# Mutating a minibinder against a bacterial HEPN domain protein

Our target is a bacterial HEPN domain-containing protein. The site is a mostly helical surface, where lysines and acidic residues lie alongside small and nonpolar ones.

Here is the target sequence: MLINGYLEKAEKKLEVAKRLLASGDYEDAISRAYYAVYHATQALLLTEGQHAETHKGVVTLFGLLFVKTGKFSKNFGKYLANLKDDRESGDYEVFTYIDEETAQAAMNEATEFIAEAKHYLEKSGFLS

And here is our starting minibinder, 70 residues long: QNEEEENSEENERIFMRLMYQMYDLVDRAEASKDEEERAELRRQLEDLRREFRDAGFDMDELFDVFFEDL

In silico complex, binder last:
């Protein structure tokens, strides 16, 4: 029930992110892509009886419970951290622009992450 | 109030940058078979562990788990 709710939120936010990308709203597209992945990650954490109250907690617990255990490849840890870093990098405050290629890469990473999360949840019997 | 929120956001940004570097180091360590390269990766690991500590994050257990093979 709650797992399905988080995954549905993730899919909705990804859909919004795709529309923002298509309209050229690249910074907003990346922001929504990150939150889509954030919700998908919360769904995953719930399968292990965990929940995180902070973005740092989400990234850390995902690493320990899904990457280290081999349930997800390390690429997905990179996607999660990179999507958050792209959104809030302090080094890029001086150069506050996001081009189409960066936004498209973020979108591809988010799409792949959510597809894998859904596949895992289905395979593991949490979505039945 | 804004200062506390700005410090928290900066702290979180630093954490995410360091976490990305940690995952990248994991990837490179898994790909490496060369002992000289692995020795360099160990040095980078210790530098990254120090960077986490300097930023106020105690990540020693995480590093022990992810890099036990290095």
């Amino acid at each position: 029930m709650l797992i399905n709710g988080y995954l549905e939120k993730a899919e909705k936010k990804l859909e919004v992110a795709k529309r923002l990308l298509a309209s050229g709203d690249y910074e907003d597209a990346i922001s929504r892509a990150y939150y889509a992945v954030y919700h998908a990650t919360q769904a995953l954490l719930l399968t292990e009886g965990q929940h995180a109250e902070t973005h740092k907690g989400v990234v850390t617990l995902f690493g320990l419970l899904f990457v280290k255990t081999g349930k997800f490849s390390k690429n997905f840890g990179k996607y999660l951290a990179n999507l958050k870093d792209d959104r809030e990098s302090g080094d890029y405050e001086v150069f506050t622009y996001i081009d189409e290629e960066t936004a498209q890469a973020a979108m591809n990473e988010a799409t792949e992450f959510i597809a894998e999360a859904k596949h895992y949840l289905e395979k593991s019997g949490f979505l039945s | 109030q804004n200062e506390e929120e700005e410090n928290s956001e900066e702290n979180e940004r630093i954490f995410m940058r360091l976490m990305y570097q940690m995952y990248d180091l994991v990837d490179r360590a898994e790909a490496s078979k060369d002992e000289e390269e692995r020795a360099e990766l160990r040095r980078q690991l210790e530098d990254l562990r120090r960077e986490f500590r300097d930023a106020g994050f105690d990540m020693d257990e995480l590093f022990d788990v992810f890099f036990e093979d290095l």

Every structure and outcome here comes from computation, with nothing measured. Each variant is built on the running best and compared with it, beginning with this starting design, which meets the target mainly through helices 1 and 3.

## R13L/Y23Q/F57Y

We begin with R13L/Y23Q/F57Y, which scores below the starting design. In binder helix 1, Arg13 lies against target Glu88, while Tyr23 touches target Gly63, Val67, Gly77 and Lys78. Binder Phe57, in a loop, only grazes target Lys56. The variant cannot be placed reliably, so its new contacts are unknown, and we cannot separate the three effects.

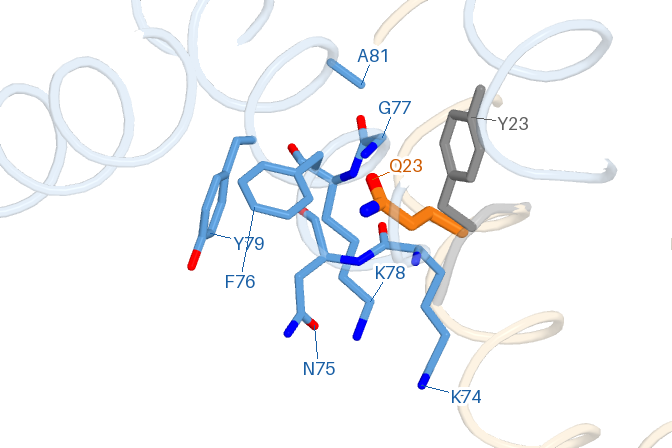
Y23Q is overlaid on the earlier pose, with the old side chain gray, the new one orange, and target residues including Gly77 and Lys78 blue. The close-ups each come from a single predicted structure, whose polar contacts are dashed; the text follows the consensus of the predictions, so the two can differ.

## R13Q/D24W/L62I

The calculation disfavors R13Q/D24W/L62I. Besides replacing binder Arg13, it removes the charge with which Asp24, in helix 1, bridges to target Lys78, and reshapes Leu62, which meets target Leu64 from helix 3. No dependable complex emerges, and any of these changes could be responsible.

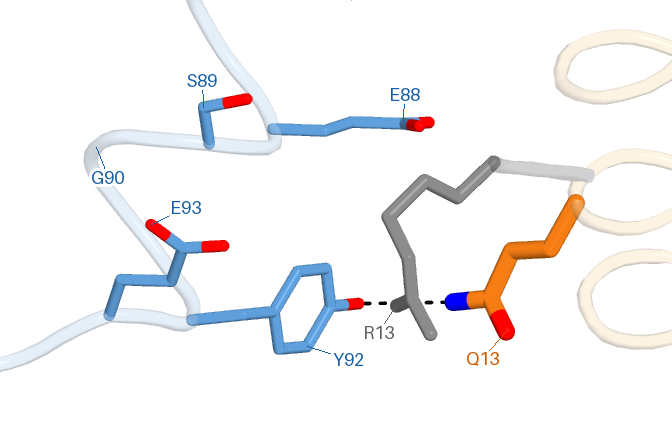
R13Q is shown with target Glu88, Ser89 and Tyr92.

## Y23I

Y23I alone is predicted to impair binding. In the starting design, the binder's tyrosine adds to its packing by hydrogen bonding to the backbone of target Val59 and Gly63. Isoleucine's placement is uncertain, but it has neither ring nor hydroxyl, so being hydrophobic is apparently not enough.

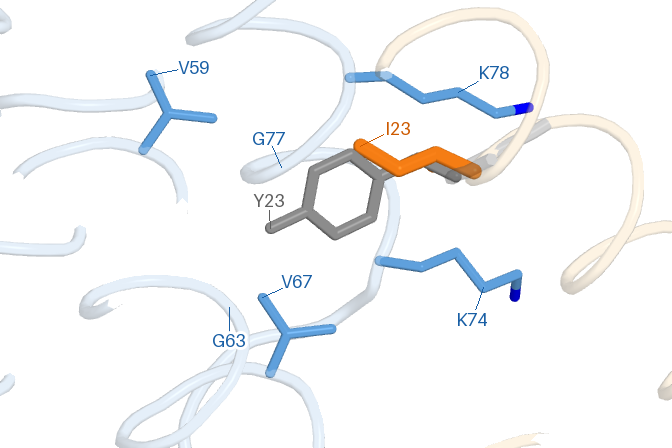
Y23I is overlaid on the earlier pose near target Val59, Gly63 and Val67.

## E12Y/Y23D/D27L

E12Y/Y23D/D27L scores below the running best. In helix 1, binder Glu12 originally rests against target His55 and Lys84, and binder Asp27 pairs with target Lys78. Leucine cannot make that salt bridge, and aspartate puts a charge where the Tyr23 ring was packed. Either could be costly, though we have no trustworthy structure to check.

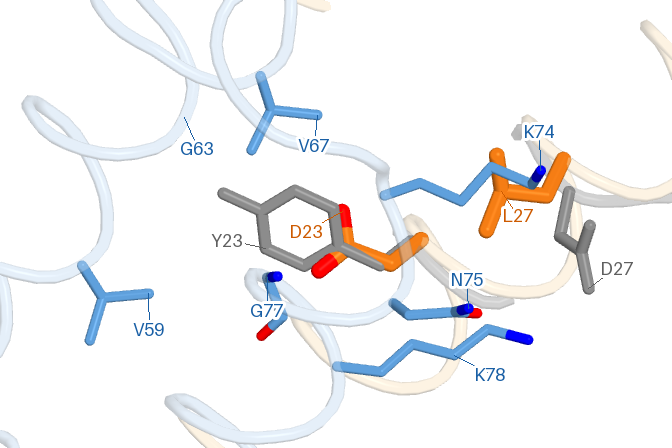
Y23D/D27L is overlaid on the earlier pose beside target Val67, Lys74 and Lys78.

## L62A

L62A, in helix 3, is disfavored by the calculation. Binder Leu62 makes a nonpolar contact with target Leu64. The new arrangement is unresolved, but alanine's lone methyl group is probably too short to cover that surface.

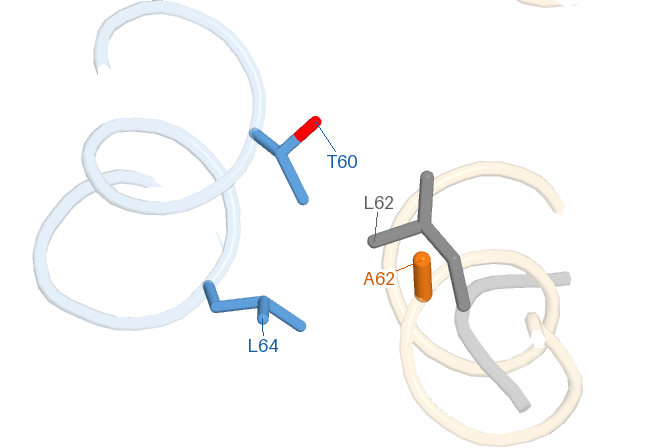
L62A appears with target Thr60 and Leu64.

## V65G

Further along helix 3, V65G is predicted to impair binding. Binder Val65 leans on target Lys68 and hydrogen bonds to it through the backbone. We get no reliable contacts for glycine, which lacks a side chain and may also loosen the helix.

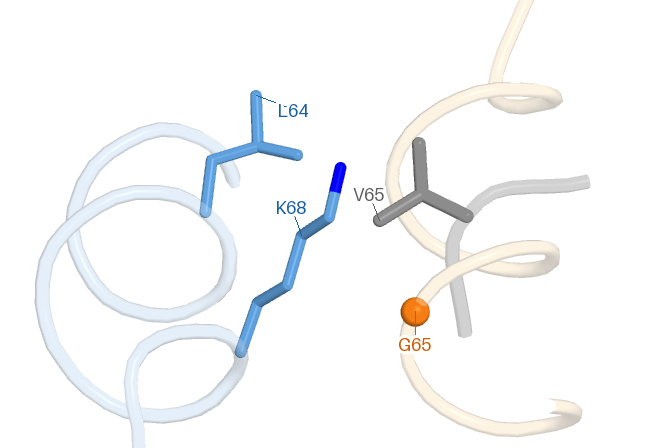
V65G appears with target Leu64 and Lys68.

## E12Q/Y23F/E68P

E12Q/Y23F/E68P scores below the running best. On the binder, it neutralizes Glu12, removes the hydroxyl of Tyr23, and replaces Glu68, a salt-bridge partner of target Lys68, with a proline that could distort helix 3. The complex is uncertain, and this combination cannot tell us what the hydroxyl alone is worth.

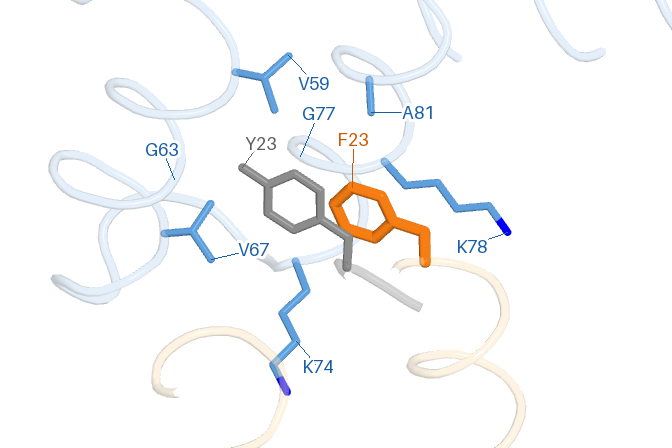
Y23F is shown among target Val59, Gly63, Val67 and Lys78.

## D27Q

The calculation disfavors D27Q. Glutamine is still polar, but lacks the charge that pairs binder Asp27 with target Lys78. Losing that attraction may matter in this design, although the variant's own contacts remain unclear.

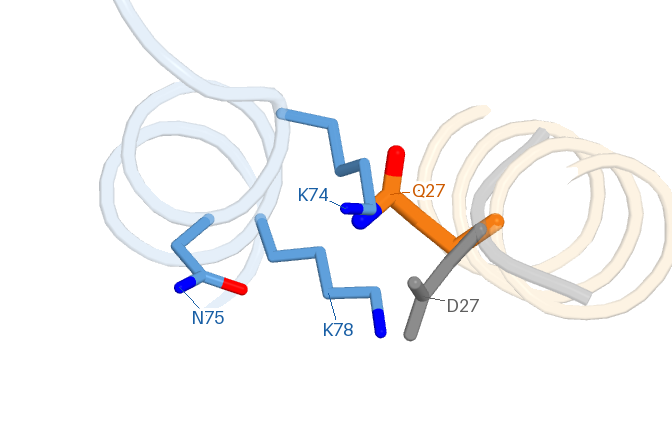
D27Q is overlaid on the earlier pose near target Lys74, Asn75 and Lys78.

## F66A

F66A is predicted to impair binding. From helix 3, binder Phe66 covers target Gly63, Val67 and Lys68. No convincing pose is found with alanine, which would presumably leave much of this patch bare.

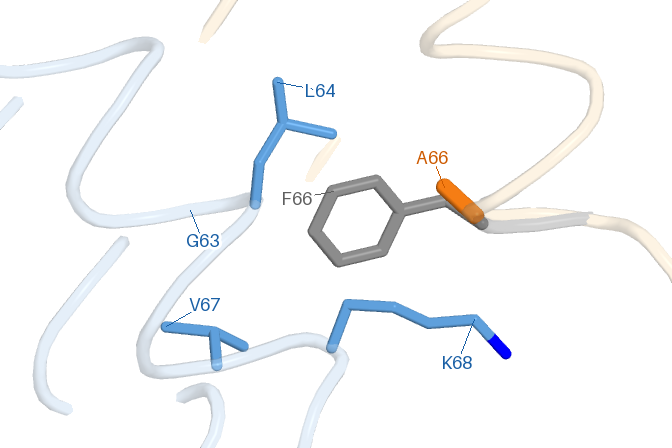
F66A is overlaid on the earlier pose beside target Gly63, Val67 and Lys68.

## Y23W

Y23W scores below the running best, which is still our starting design. Tryptophan is aromatic, but bulkier than tyrosine and without its hydroxyl. Its placement is unsettled, so we can only infer that the surface around target Gly63 and Gly77 is selective about shape or hydrogen bonding.

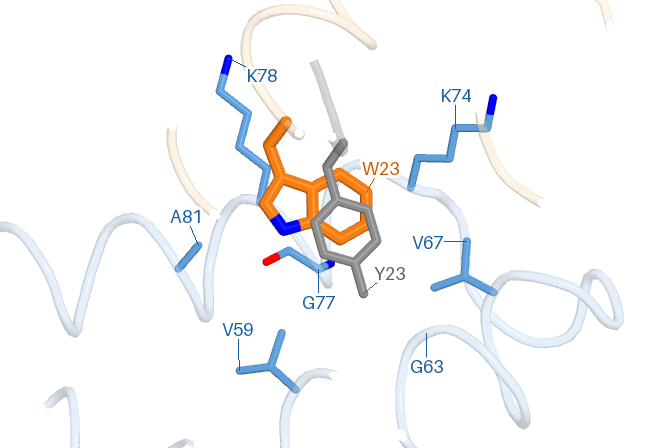
Y23W is shown among target Gly63, Val67, Gly77 and Lys78.

## V65A

V65A is predicted to improve binding and becomes the running best. Alanine still touches target Lys68, though the backbone hydrogen bond is gone. Elsewhere, binder Glu12 gains a salt bridge to target Lys84, and binder Phe15 reaches target Val59.

Why might alanine help where glycine does not? Alanine suits a helix better than either branched valine or flexible glycine, so it may steady helix 3 while keeping a methyl group for packing.

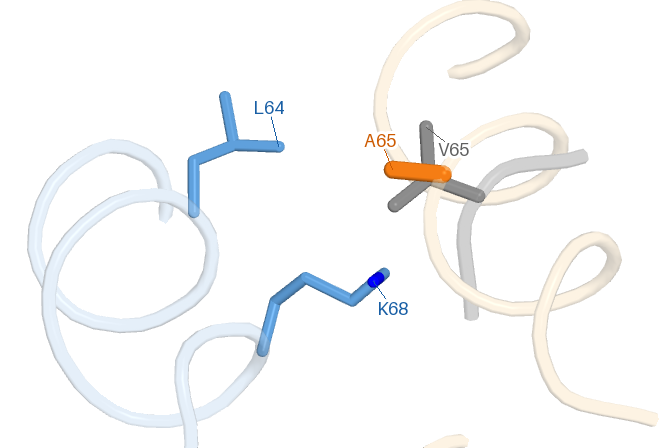
V65A appears with target Leu64 and Lys68.

## N11S

N11S scores about level with the running best, so we keep asparagine. With V65A in place, binder Asn11 in helix 1 only brushes target Lys56, and serine does the same. Trading small polar residues at such a marginal contact seems to matter little.

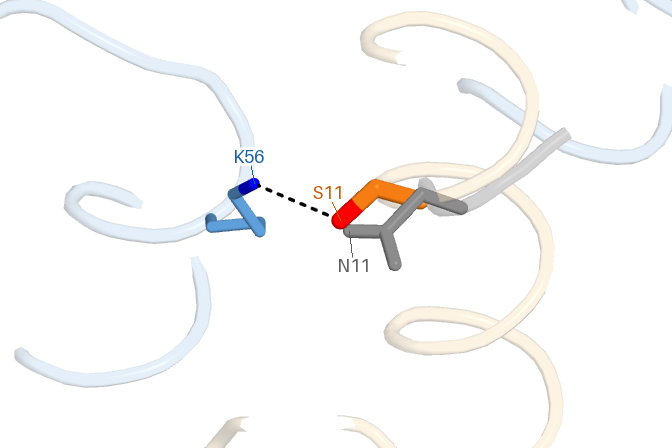
N11S is shown beside target Lys56.

## E9V

E9V leaves predicted binding essentially unchanged and is not kept. In helix 1, binder Glu9 skims target Glu88, whereas valine skims target Arg87. Binder Glu12 loses its bridge to target Lys84 and exchanges one like-charged target neighbor, Glu88, for another, Asp85. Binder Met16 also loses touch with target Lys56. These shifts do not readily explain the even result.

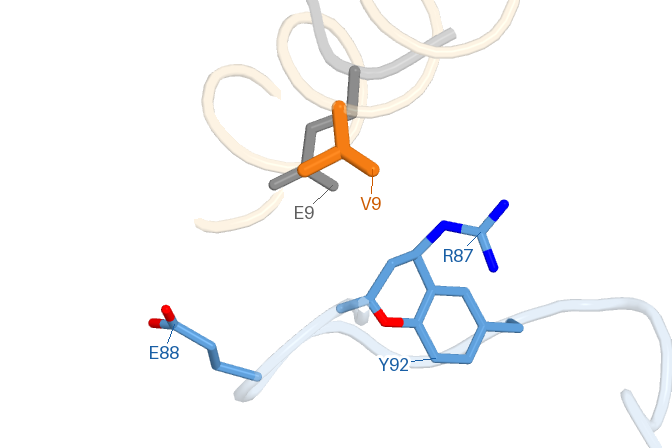
E9V is shown with target Arg87, Glu88 and Tyr92.

## E12H/Y23H/F66Y

E12H/Y23H/F66Y is predicted to impair binding severely. Replacing binder Glu12 removes a possible repulsion from target Glu88, but also the bridge to target Lys84. Histidine offers a smaller, more polar ring than binder Tyr23, and F66Y adds a hydroxyl to a ring lying against target Val67, Lys68 and Lys74. The new interface cannot be modelled reliably, and no single mutation can take the blame.

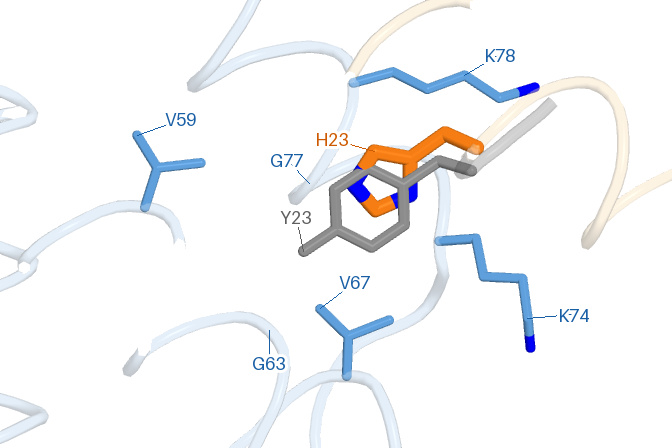
Y23H is overlaid on the earlier pose near target Val67, Gly77 and Lys78.

## F57D

F57D scores far above the running best and is carried forward with V65A. In the binder's loop, Phe57 now rests against target Lys56. Aspartate keeps that contact and adds a salt bridge, a plausible reason for the gain, since it complements the lysine's charge. Other shifts may contribute: binder Arg17 pairs with target Asp85, and binder Glu12 no longer sits close to target Glu88. Binder Met16 gives up its contact with target Lys56.

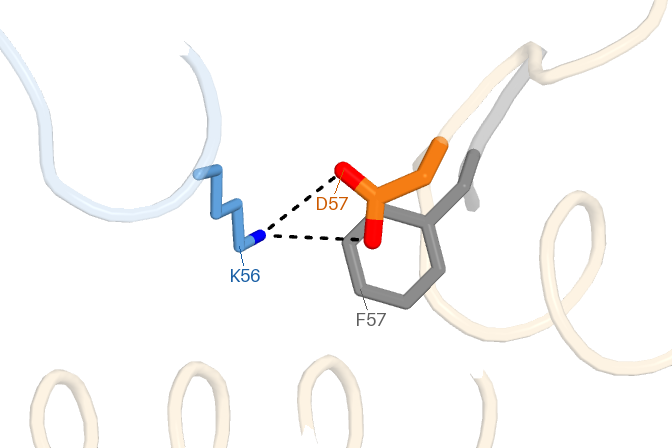
F57D is shown beside target Lys56.

## Y20I/A31K/F66W

Y20I/A31K/F66W is favored by the calculation, and all three mutations are kept. In helix 1, binder Tyr20 touches target Lys78 and Asn82, while isoleucine meets target Ala81 and Asn82. Binder position 31 makes no lasting contact before or after. Binder Trp66 covers target Val67, Lys68 and Lys74, just as phenylalanine does.

Binder Arg17 also settles against target Asp85. On the other hand, binder Glu9 approaches the like-charged target Glu88, binder Leu62 leaves target Gly63, and binder Asp27 loses its bridge to target Lys78, which seems dispensable here. Better nonpolar packing may outweigh these costs, but we cannot credit any one mutation.

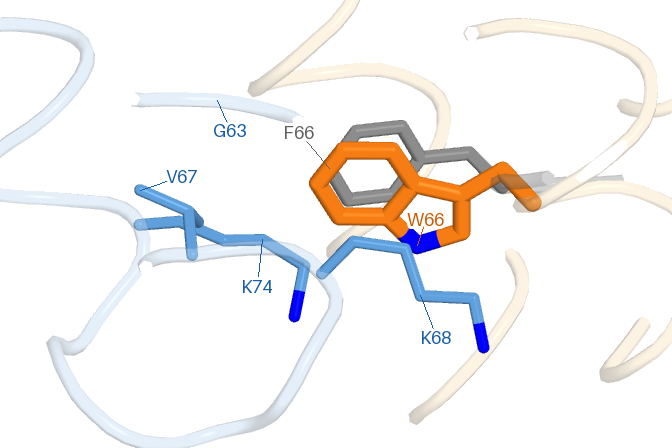
F66W is shown with target Gly63, Val67, Lys68 and Lys74.

## Y20I/A31K/F57D/V65A/F66W together

These five mutations give our overall best design, which scores far above the start and has a confidently predicted interface.

Here is its sequence: QNEEEENSEENERIFMRLMIQMYDLVDRAEKSKDEEERAELRRQLEDLRREFRDAGDDMDELFDAWFEDL

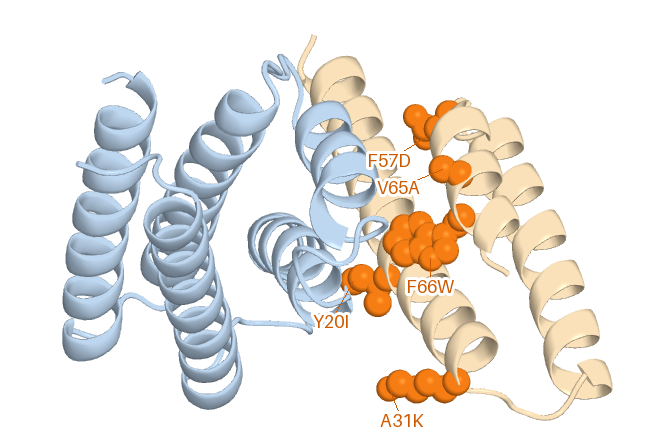
The whole complex shows the target in pale blue and the binder in pale orange, with the Y20I/A31K/F57D/V65A/F66W side chains as orange spheres.

## What this target wants from a binder

The predictions favor a nonpolar center. On the binder, Phe15, Met16 and Met19 gather around target Val59, Ile20 meets target Ala81, and Leu62 meets target Leu64. Around target Val67, they favor tyrosine at binder position 23 and a large ring, phenylalanine or tryptophan, at 66. At position 65, alanine is preferred to valine or glycine.

Around that center, they favor complementary charges, most clearly binder Asp57 opposite target Lys56. Binder Glu12, Asp24, Glu30 and Asp69 pair with target Lys84, Lys78, Lys74 and Lys68 respectively, and binder Arg17 with target Asp85, though none of these binder residues is mutated on its own.

The calculations argue against replacing binder Tyr23, trimming Leu62 or Phe66 to alanine, putting glycine at 65 and, at least in the starting design, neutralizing Asp27. Overall, they favor keeping the nonpolar patch covered and offering the surrounding lysines acidic partners.